# Designing a nanobody against a Bacillus LysR family regulator

The target is a LysR family transcriptional regulator from Bacillus, possibly just one domain of the protein. The binder is a nanobody of 113 residues.

Target sequence: MTKLITFQYKVFLTVVECGSFTKAGEKLGLTQSGVSHNIAKLESELGVVLLRRNRNGLSLTDAGDAAYSANHSSCVIA

Starting nanobody: QVQLQESGGGLVQPGGSLRLSCAASGTGAGLNAAGWYRQAPGKERELVASIFKGGVQLYAESVEGRFTISRDNVKNTLYLQMNSLKPEDTAMYYCRDYNSRSWGQGTQVTVSS

Predicted starting complex, target first:
């Protein structure tokens, strides 16, 4: 049974909650590049892109929405 | 272009079991990151379970302990084993491949006396 990387996942949740890599970094004591690195590592471990950045801001992919929703209010990591 | 075909739905009594299958085919077919969703009449489509690279599994709280997601990478097929079924599990069940963003057409599960 594969266990989620707890810190990388916490960084992901914080980015989603803050809506911003910079603000998540401020909350976690990381630079924006440190936040980005942790997100990339999580995406590599899960084999999927979780977040997209575009000119209108930060958005979740469907996989990102699944990972966020599943773990935050109604899901259990197996 | 990825095509997804769900099967295994049906009518079952409360407490029963069903196994859903989702066969993936086409260009870019792969189920490294995939999930099952369901939609009951009058409700929004909701996540049931996801499986990711390395076998990481996530479940909605409402199905944890009763449903099991799994994958056969040789057959390129995603499964959902549903045990201890309840009337509230009645819904159209859809397969989703996250990387190709494809949906299947759905398979109906009806849990009723």
């Amino acid at each position: 049974m594969t266990k989620l990387i707890t810190f990388q996942y916490k960084v992901f949740l914080t980015v989603v909650e803050c809506g911003s890599f910079t603000k998540a970094g401020e909350k976690l004591g990381l630079t924006q590049s440190g936040v980005s690195h942790n997100i990339a590592k999580l995406e590599s471990e899960l084999g999927v892109v979780l977040l997209r950045r575009n000119r209108n801001g930060l958005s979740l992919t469907d996989a990102g929405d699944a990972a966020y929703s599943a773990n935050h209010s109604s899901c259990v990591i197996a | 272009q990825v095509q997804l075909q769900e099967s295994g739905g049906g009518l079952v009594q409360p407490g029963g079991s069903l196994r859903l299958s989702c066969a993936a085919s086409g260009t870019g077919a792969g189920l490294n990151a995939a999930g099952w969703y369901r939609q009951a009449p009058g409700k929004e489509r909701e996540l049931v379970a996801s499986i990711f690279k390395g076998g990481v599994q996530l479940y909605a709280e409402s199905v944890e302990g009763r449903f099991t997601i799994s994958r056969d990478n040789v057959k390129n097929t995603l499964y959902l084993q549903m045990n201890s079924l309840k009337p509230e599990d009645t819904a159209m069940y859809y397969c989703r491949d996250y990387n190709s963003r494809s949906w299947g057409q759905g398979t109906q599960v009806t849990v009723s006396s």

The site on the target includes helical residues I5, S44 to L46, D62, A63, A66, A67 and A70. It also takes in R52 on a strand, and loop residues G47 to V49, S74 to V76 and A78.

Every structure and outcome here comes from computation, not from laboratory measurement. Each variant is compared with the parent, the best design so far. Mutations are always in the nanobody, and numbering is sequential along each chain rather than by an antibody scheme.

## 1. S50E and L58E

Do S50E and L58E, both in CDR2, raise binding?

Prediction: They don't; they lower it sharply.

In the parent, S50 grazes target A66, and L58 rests against target A70 and I77. The variant has no reliable pose. Placing carboxylates against this nonpolar surface is probably costly, though neither mutation is tested alone.

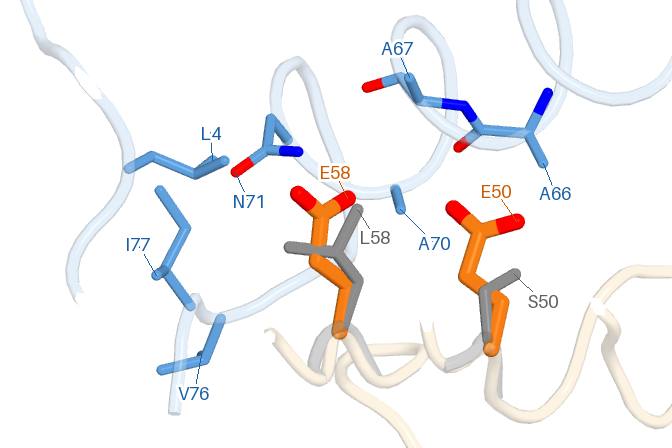
S50E and L58E, laid onto the parent's pose near target A66, A70 and I77, with old side chains gray, new ones orange and target residues blue. Throughout, dashed lines are the polar contacts of just the one model drawn; the text follows the consensus of the predictions, so the two can differ.

## 2. S50F and F52L

Do the CDR2 mutations S50F and F52L weaken binding?

Prediction: Yes, by a large margin.

The parent's F52 lies against target L46 and V48, and the variant finds no convincing placement. Phenylalanine may crowd the space by target A66, or leucine may cover the hydrophobic patch less well than the ring does.

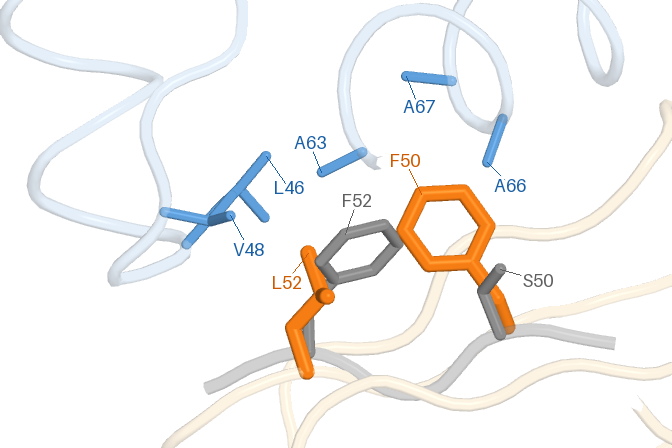
S50F and F52L beside target L46, V48 and A66.

## 3. G54D

The budget covers only variants that improve binding. Does G54D, in CDR2, qualify?

Prediction: It doesn't; binding goes down.

The backbone of G54 hydrogen-bonds to target T2 in the parent. With aspartate, the pose becomes uncertain. A negative charge near target E45 is one possible cause.

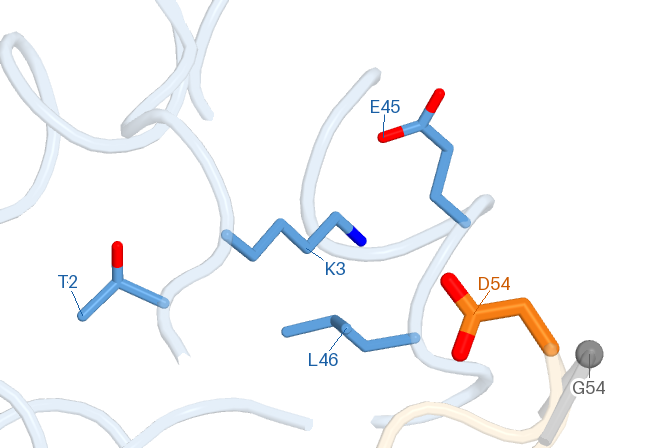
G54D near target T2, E45 and L46.

## 4. G54K

Does G54K raise binding?

Prediction: It doesn't; binding is flat.

K54 trades the bond to target T2 for backbone bonds with target S44 and L46, and leans on L46 and G47. Nanobody F52 gains contact with target A63 and A67, and L58 with A67. However, A33 leaves target V48, K53 loses its packing against target L46, and N99 loses its bond to target G47. Gains and losses seem to cancel. Since lysine is tolerated, aspartate's trouble is unlikely to be size alone.

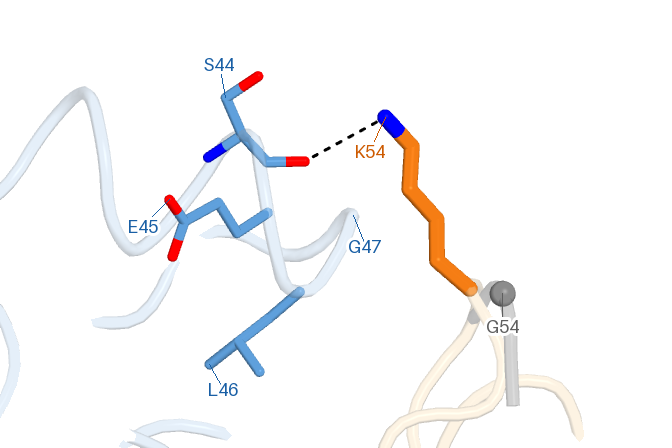
G54K by target S44, L46 and G47, with the parent laid onto the new pose.

## 5. R101E

Does R101E, in CDR3, weaken binding?

Prediction: No, it strengthens it.

The parent's R101 sits close to target R52, positive against positive. Glutamate turns that pairing into a salt bridge, so the gain probably reflects both repulsion removed and attraction added. This variant becomes the parent.

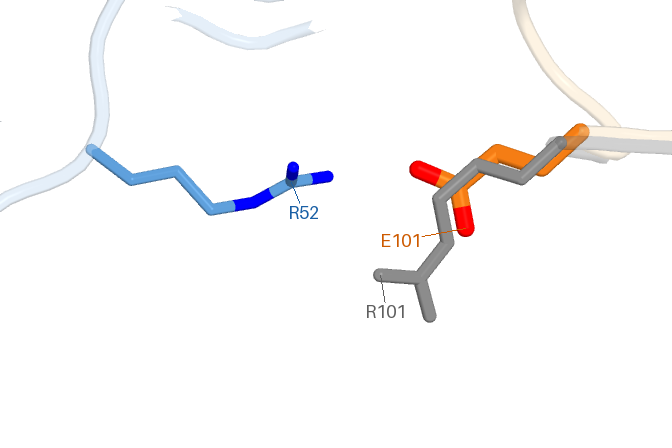
R101E facing target R52.

## 6. L58M and Y98F

With funds only for stronger binders, does L58M plus Y98F qualify?

Prediction: It doesn't; binding is about the same.

M58 keeps leucine's contacts in this parent, target A67 and A70, and also reaches target Y9. In CDR3, F98 stays against target D62 and A63 and adds A66, but lacks tyrosine's hydroxyl. Touching more residues brings no net gain, so the parent stays.

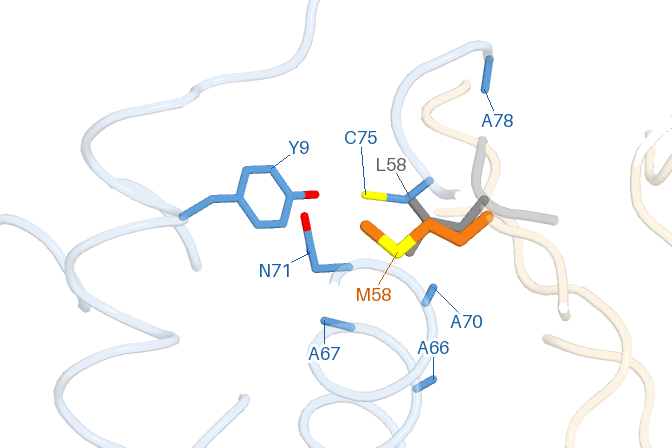
L58M among target Y9, A67 and A70.

## 7. S50P and Y98R

Do S50P and Y98R raise binding?

Prediction: They don't; they lower it greatly.

No dependable pose emerges. Proline removes a backbone NH and may distort the start of CDR2. Arginine could in principle pair with target D62, but it replaces the ring that covers D62 and A63, and nanobody R96 already supplies a salt bridge there. Either mutation could be responsible.

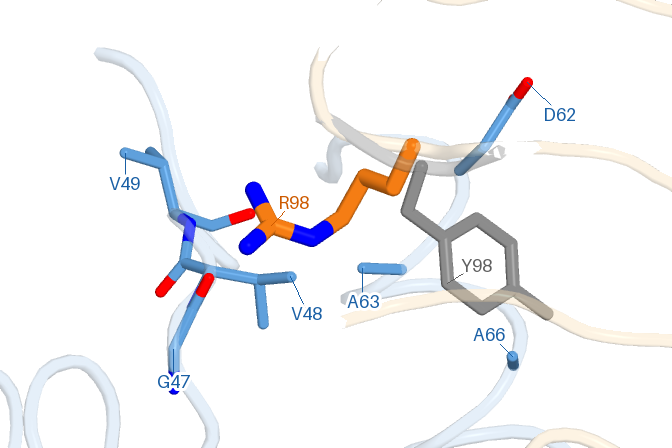
Y98R near target D62 and A63, with the variant laid onto the parent's pose.

## 8. S50R and Y59W

Do S50R and Y59W, both in CDR2, weaken binding?

Prediction: Yes, severely.

Y59 has no stable target contact in this parent, S50 only brushes target A66, and the variant cannot be placed with confidence. Position 50 may have little tolerance for bulk, charge or proline, although each of those substitutions comes with a second mutation.

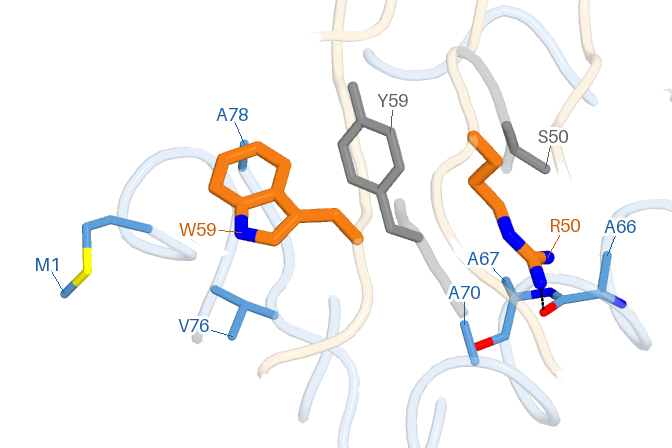
S50R and Y59W near target A66, A70 and V76.

## 9. K53P

Only tighter binders are worth making. Does K53P, in CDR2, qualify?

Prediction: It doesn't; binding falls steeply.

K53 forms a backbone-to-backbone hydrogen bond with target L46 and nestles against L46 and G47. The proline variant has no reliable pose. Proline cannot donate a backbone hydrogen bond and restricts the loop's shape, either of which could undo this pairing.

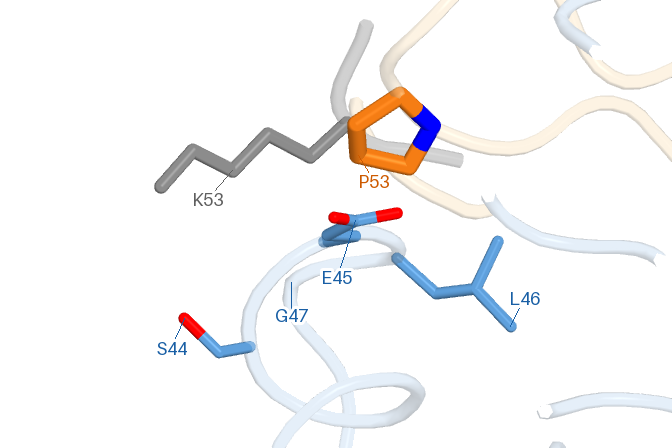
K53P next to target L46 and G47.

## 10. N99S

Does N99S, in CDR3, raise binding?

Prediction: It doesn't; it lowers it.

N99 hydrogen-bonds to the backbone of target G47, whereas S99 only skims target G47 and V48. The pose shifts, and nanobody L58 picks up target C75. Serine is polar too, but appears too short to keep the bond.

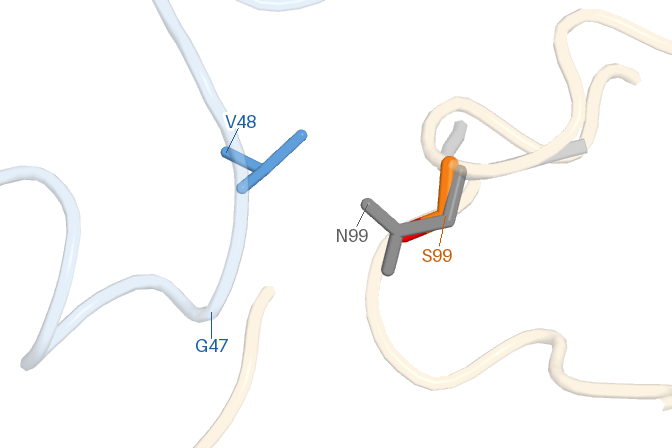
N99S beside target G47 and V48.

## 11. V56Y and L58I

Do the CDR2 mutations V56Y and L58I weaken binding?

Prediction: No, they strengthen it.

Y56 lies against target L46, as valine does. I58 keeps target A70 but gives up A67. The contacts alone don't explain the gain. A broader ring may cover L46 better, or isoleucine may fit more neatly, but the effects are not separated. Both mutations pass into the new parent.

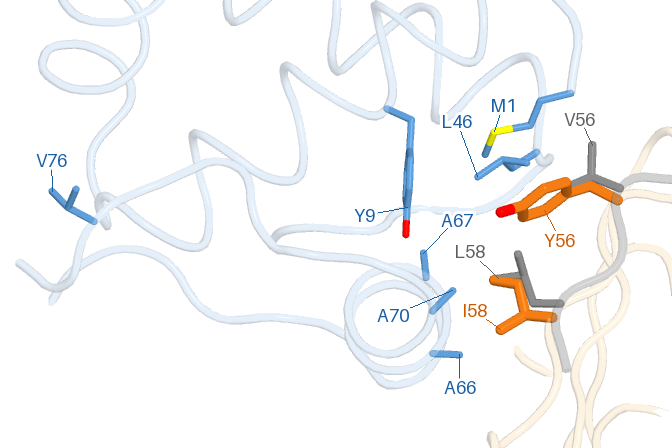
V56Y and L58I near target L46, A67 and A70.

## 12. F52Y and Y56N

If the budget is reserved for improvements, does F52Y plus Y56N qualify?

Prediction: It doesn't; binding goes down.

Y52 keeps target L46 and V48 and adds hydrogen bonds to the backbone of target A63 and A67. N56 touches target L4 and L46, but puts a small polar amide where an aromatic ring was. Poorer coverage of those leucines may be the cost, though this pair alone cannot show it.

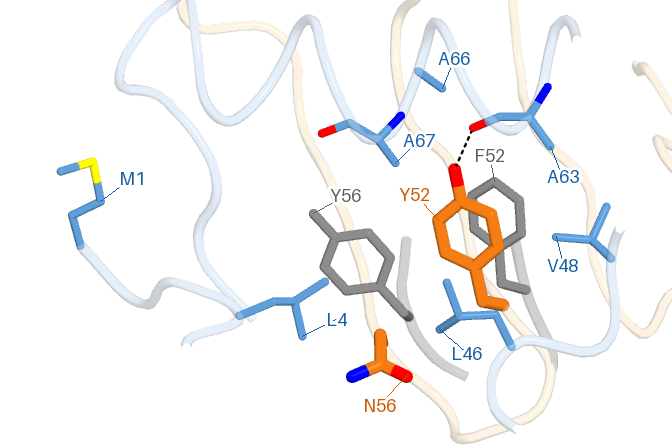
F52Y and Y56N among target L4, L46, V48, A63 and A67.

## 13. Y98F and N99L

Do the CDR3 mutations Y98F and N99L raise binding?

Prediction: They don't; they lower it substantially.

F98 adds target A66 to its contacts, while L99 meets target V48 and loses the bond to G47. The pose moves: nanobody F52 gains target A67 and I58 gains target Y9, but A33 leaves target V48 and E101 loses its salt bridge to target R52. Together with N99S, this suggests that asparagine helps hold the nanobody in position, although Y98F may share the blame.

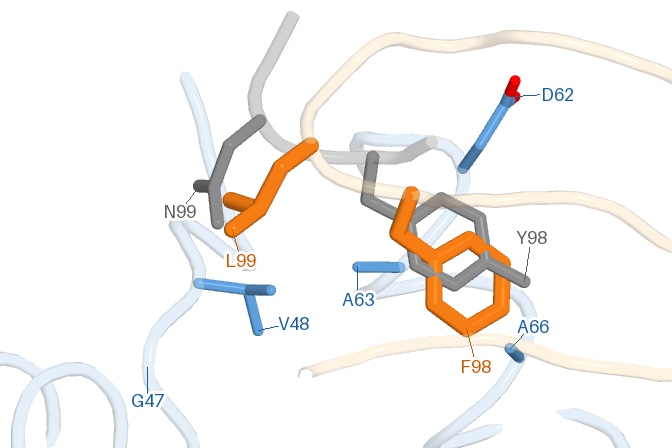
Y98F and N99L near target G47, V48, D62 and A63.

## 14. F52Y

Does F52Y alone weaken binding?

Prediction: No, binding looks unaffected.

The ring stays against target L46 and V48 and now touches A63, with hydrogen bonds to the backbone of A63 and A67. Those bonds may only repay the cost of taking a hydroxyl out of water. The result points to Y56N as the likely liability in variant 12. The parent is unchanged.

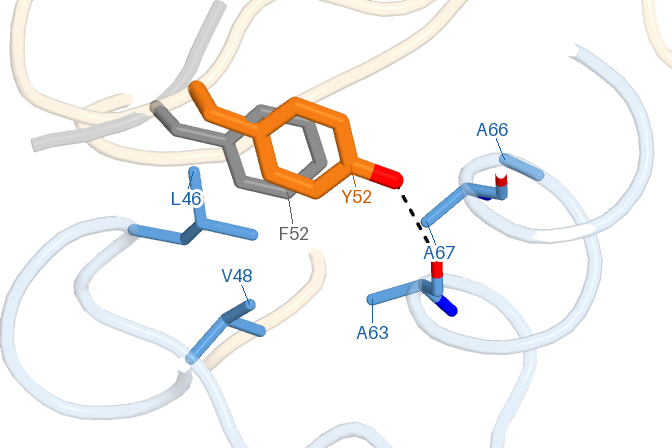
F52Y between target L46, V48, A63 and A67.

## 15. K53N and I58L

A variant must improve binding to earn its cost. Does K53N plus I58L qualify?

Prediction: It doesn't; binding declines.

N53 preserves the backbone bond and packing with target L46 but loses G47. L58 regains target A67 alongside A70. Lysine's longer chain may matter, or isoleucine may suit position 58 better; the pair leaves this open.

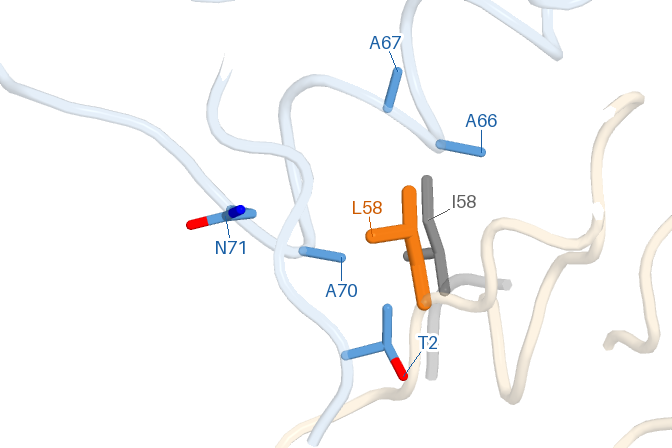
I58L beside target A67 and A70.

## 16. S50T and F52Y

Do S50T and F52Y raise binding?

Prediction: They do.

T50 settles against target A66, which serine only grazes. Y52 again covers target L46 and V48 and bonds to the backbone of A63 and A67. Because F52Y alone is neutral on the same parent, S50T seems to make the difference, at least alongside Y52. Its added methyl probably fills a small gap that the earlier substitutions fit poorly. Both mutations enter the new parent.

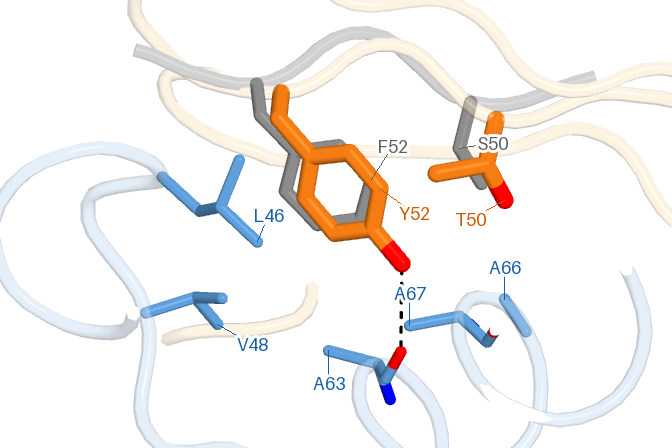
S50T and F52Y near target L46, V48, A63, A66 and A67.

## 17. Y98F

Does Y98F alone weaken binding?

Prediction: Yes, it does.

Both rings contact target D62 and A63, so the contacts don't explain the loss. The hydroxyl may suit the polar surroundings of D62. In variant 6, L58M or the different parent could have masked this cost.

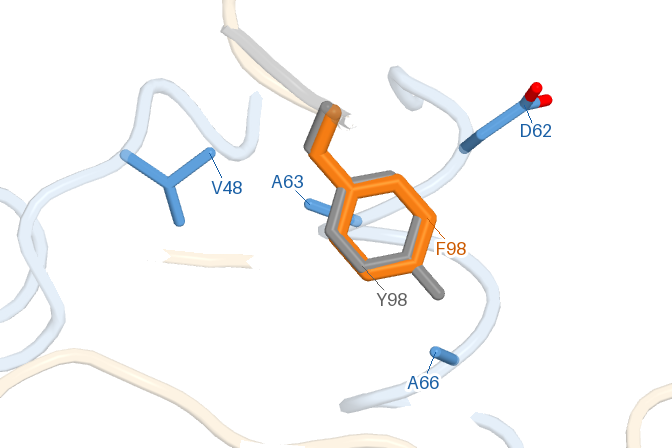
Y98F against target D62 and A63.

## 18. Y56F and Y98D

The budget allows only gains in binding. Does Y56F plus Y98D qualify?

Prediction: It doesn't; binding drops heavily.

In this parent, Y56 lies against target I5, E45 and L46 and hydrogen-bonds to E45. Phenylalanine has no hydroxyl to offer, while D98 replaces a ring with a negative charge beside target D62. The variant has no trustworthy pose, and both mutations may contribute.

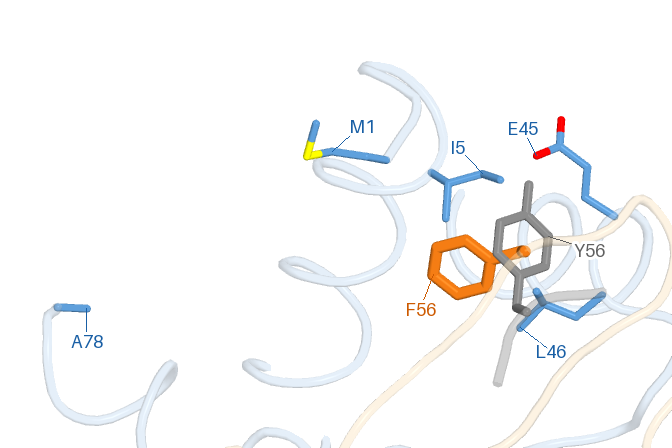
Y56F near target I5, E45 and L46.

## 19. G55L and E101K

Do G55L and E101K raise binding?

Prediction: They don't; they lower it sharply.

In CDR2, G55 brushes target A78, but L55 finds no lasting contact. K101 replaces the salt bridge to target R52 with a like-charge pairing. Nanobody K53 also loses its backbone bond to target L46 and gains contact with E45. The charge reversal fits the lesson of variant 5, though G55L may disturb the loop as well.

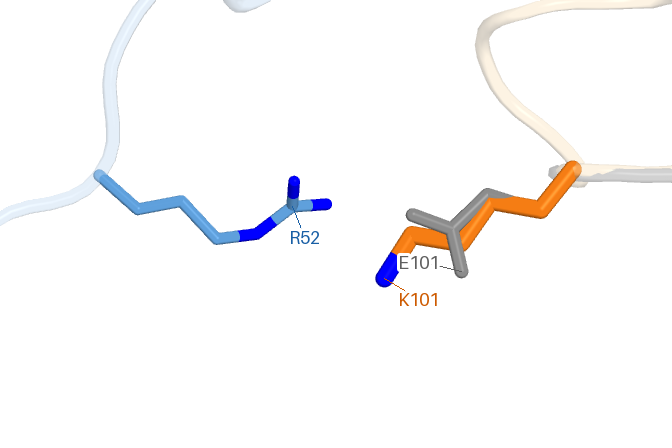
E101K facing target R52.

## The resulting design

The best design is variant 16, carrying S50T, F52Y, V56Y, L58I and R101E. It is predicted to bind far better than the starting nanobody, with a confidently modelled interface.

Final nanobody: QVQLQESGGGLVQPGGSLRLSCAASGTGAGLNAAGWYRQAPGKERELVATIYKGGYQIYAESVEGRFTISRDNVKNTLYLQMNSLKPEDTAMYYCRDYNSESWGQGTQVTVSS

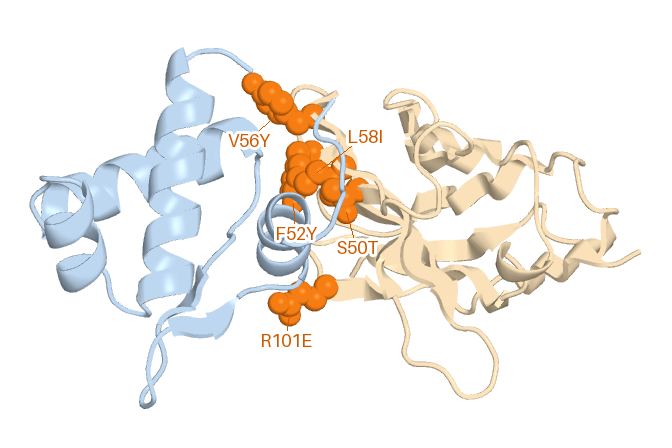
The whole final complex, with the target pale blue, the nanobody pale orange and side chains that differ from the start as orange spheres.

## What this target wants from a binder

In CDR2, the predictions favor close, mostly nonpolar packing. Small threonine at position 50 fits target A66, which framework L47 also touches. An aromatic ring at 52 covers target L46 and V48, with CDR1's A33 also meeting V48. Tyrosine at 56 spans target I5, E45 and L46, and isoleucine at 58 meets target A70 and C75, though these are favored as a pair. K53 holds the backbone bond to target L46.

In CDR3, the predictions favor matched charges and well-placed polar groups: R96 opposite target D62, glutamate at 101 opposite target R52, tyrosine at 98 over target D62 and A63, and asparagine at 99 reaching the backbone of target G47.

They disfavor a positive charge at 101, proline at 53, aspartate at 54, phenylalanine at 98 and serine at 99. On evidence from paired mutations only, they also argue against bulk, charge or proline at 50, asparagine at 56, glutamate at 58, charge at 98 and leucine at 99.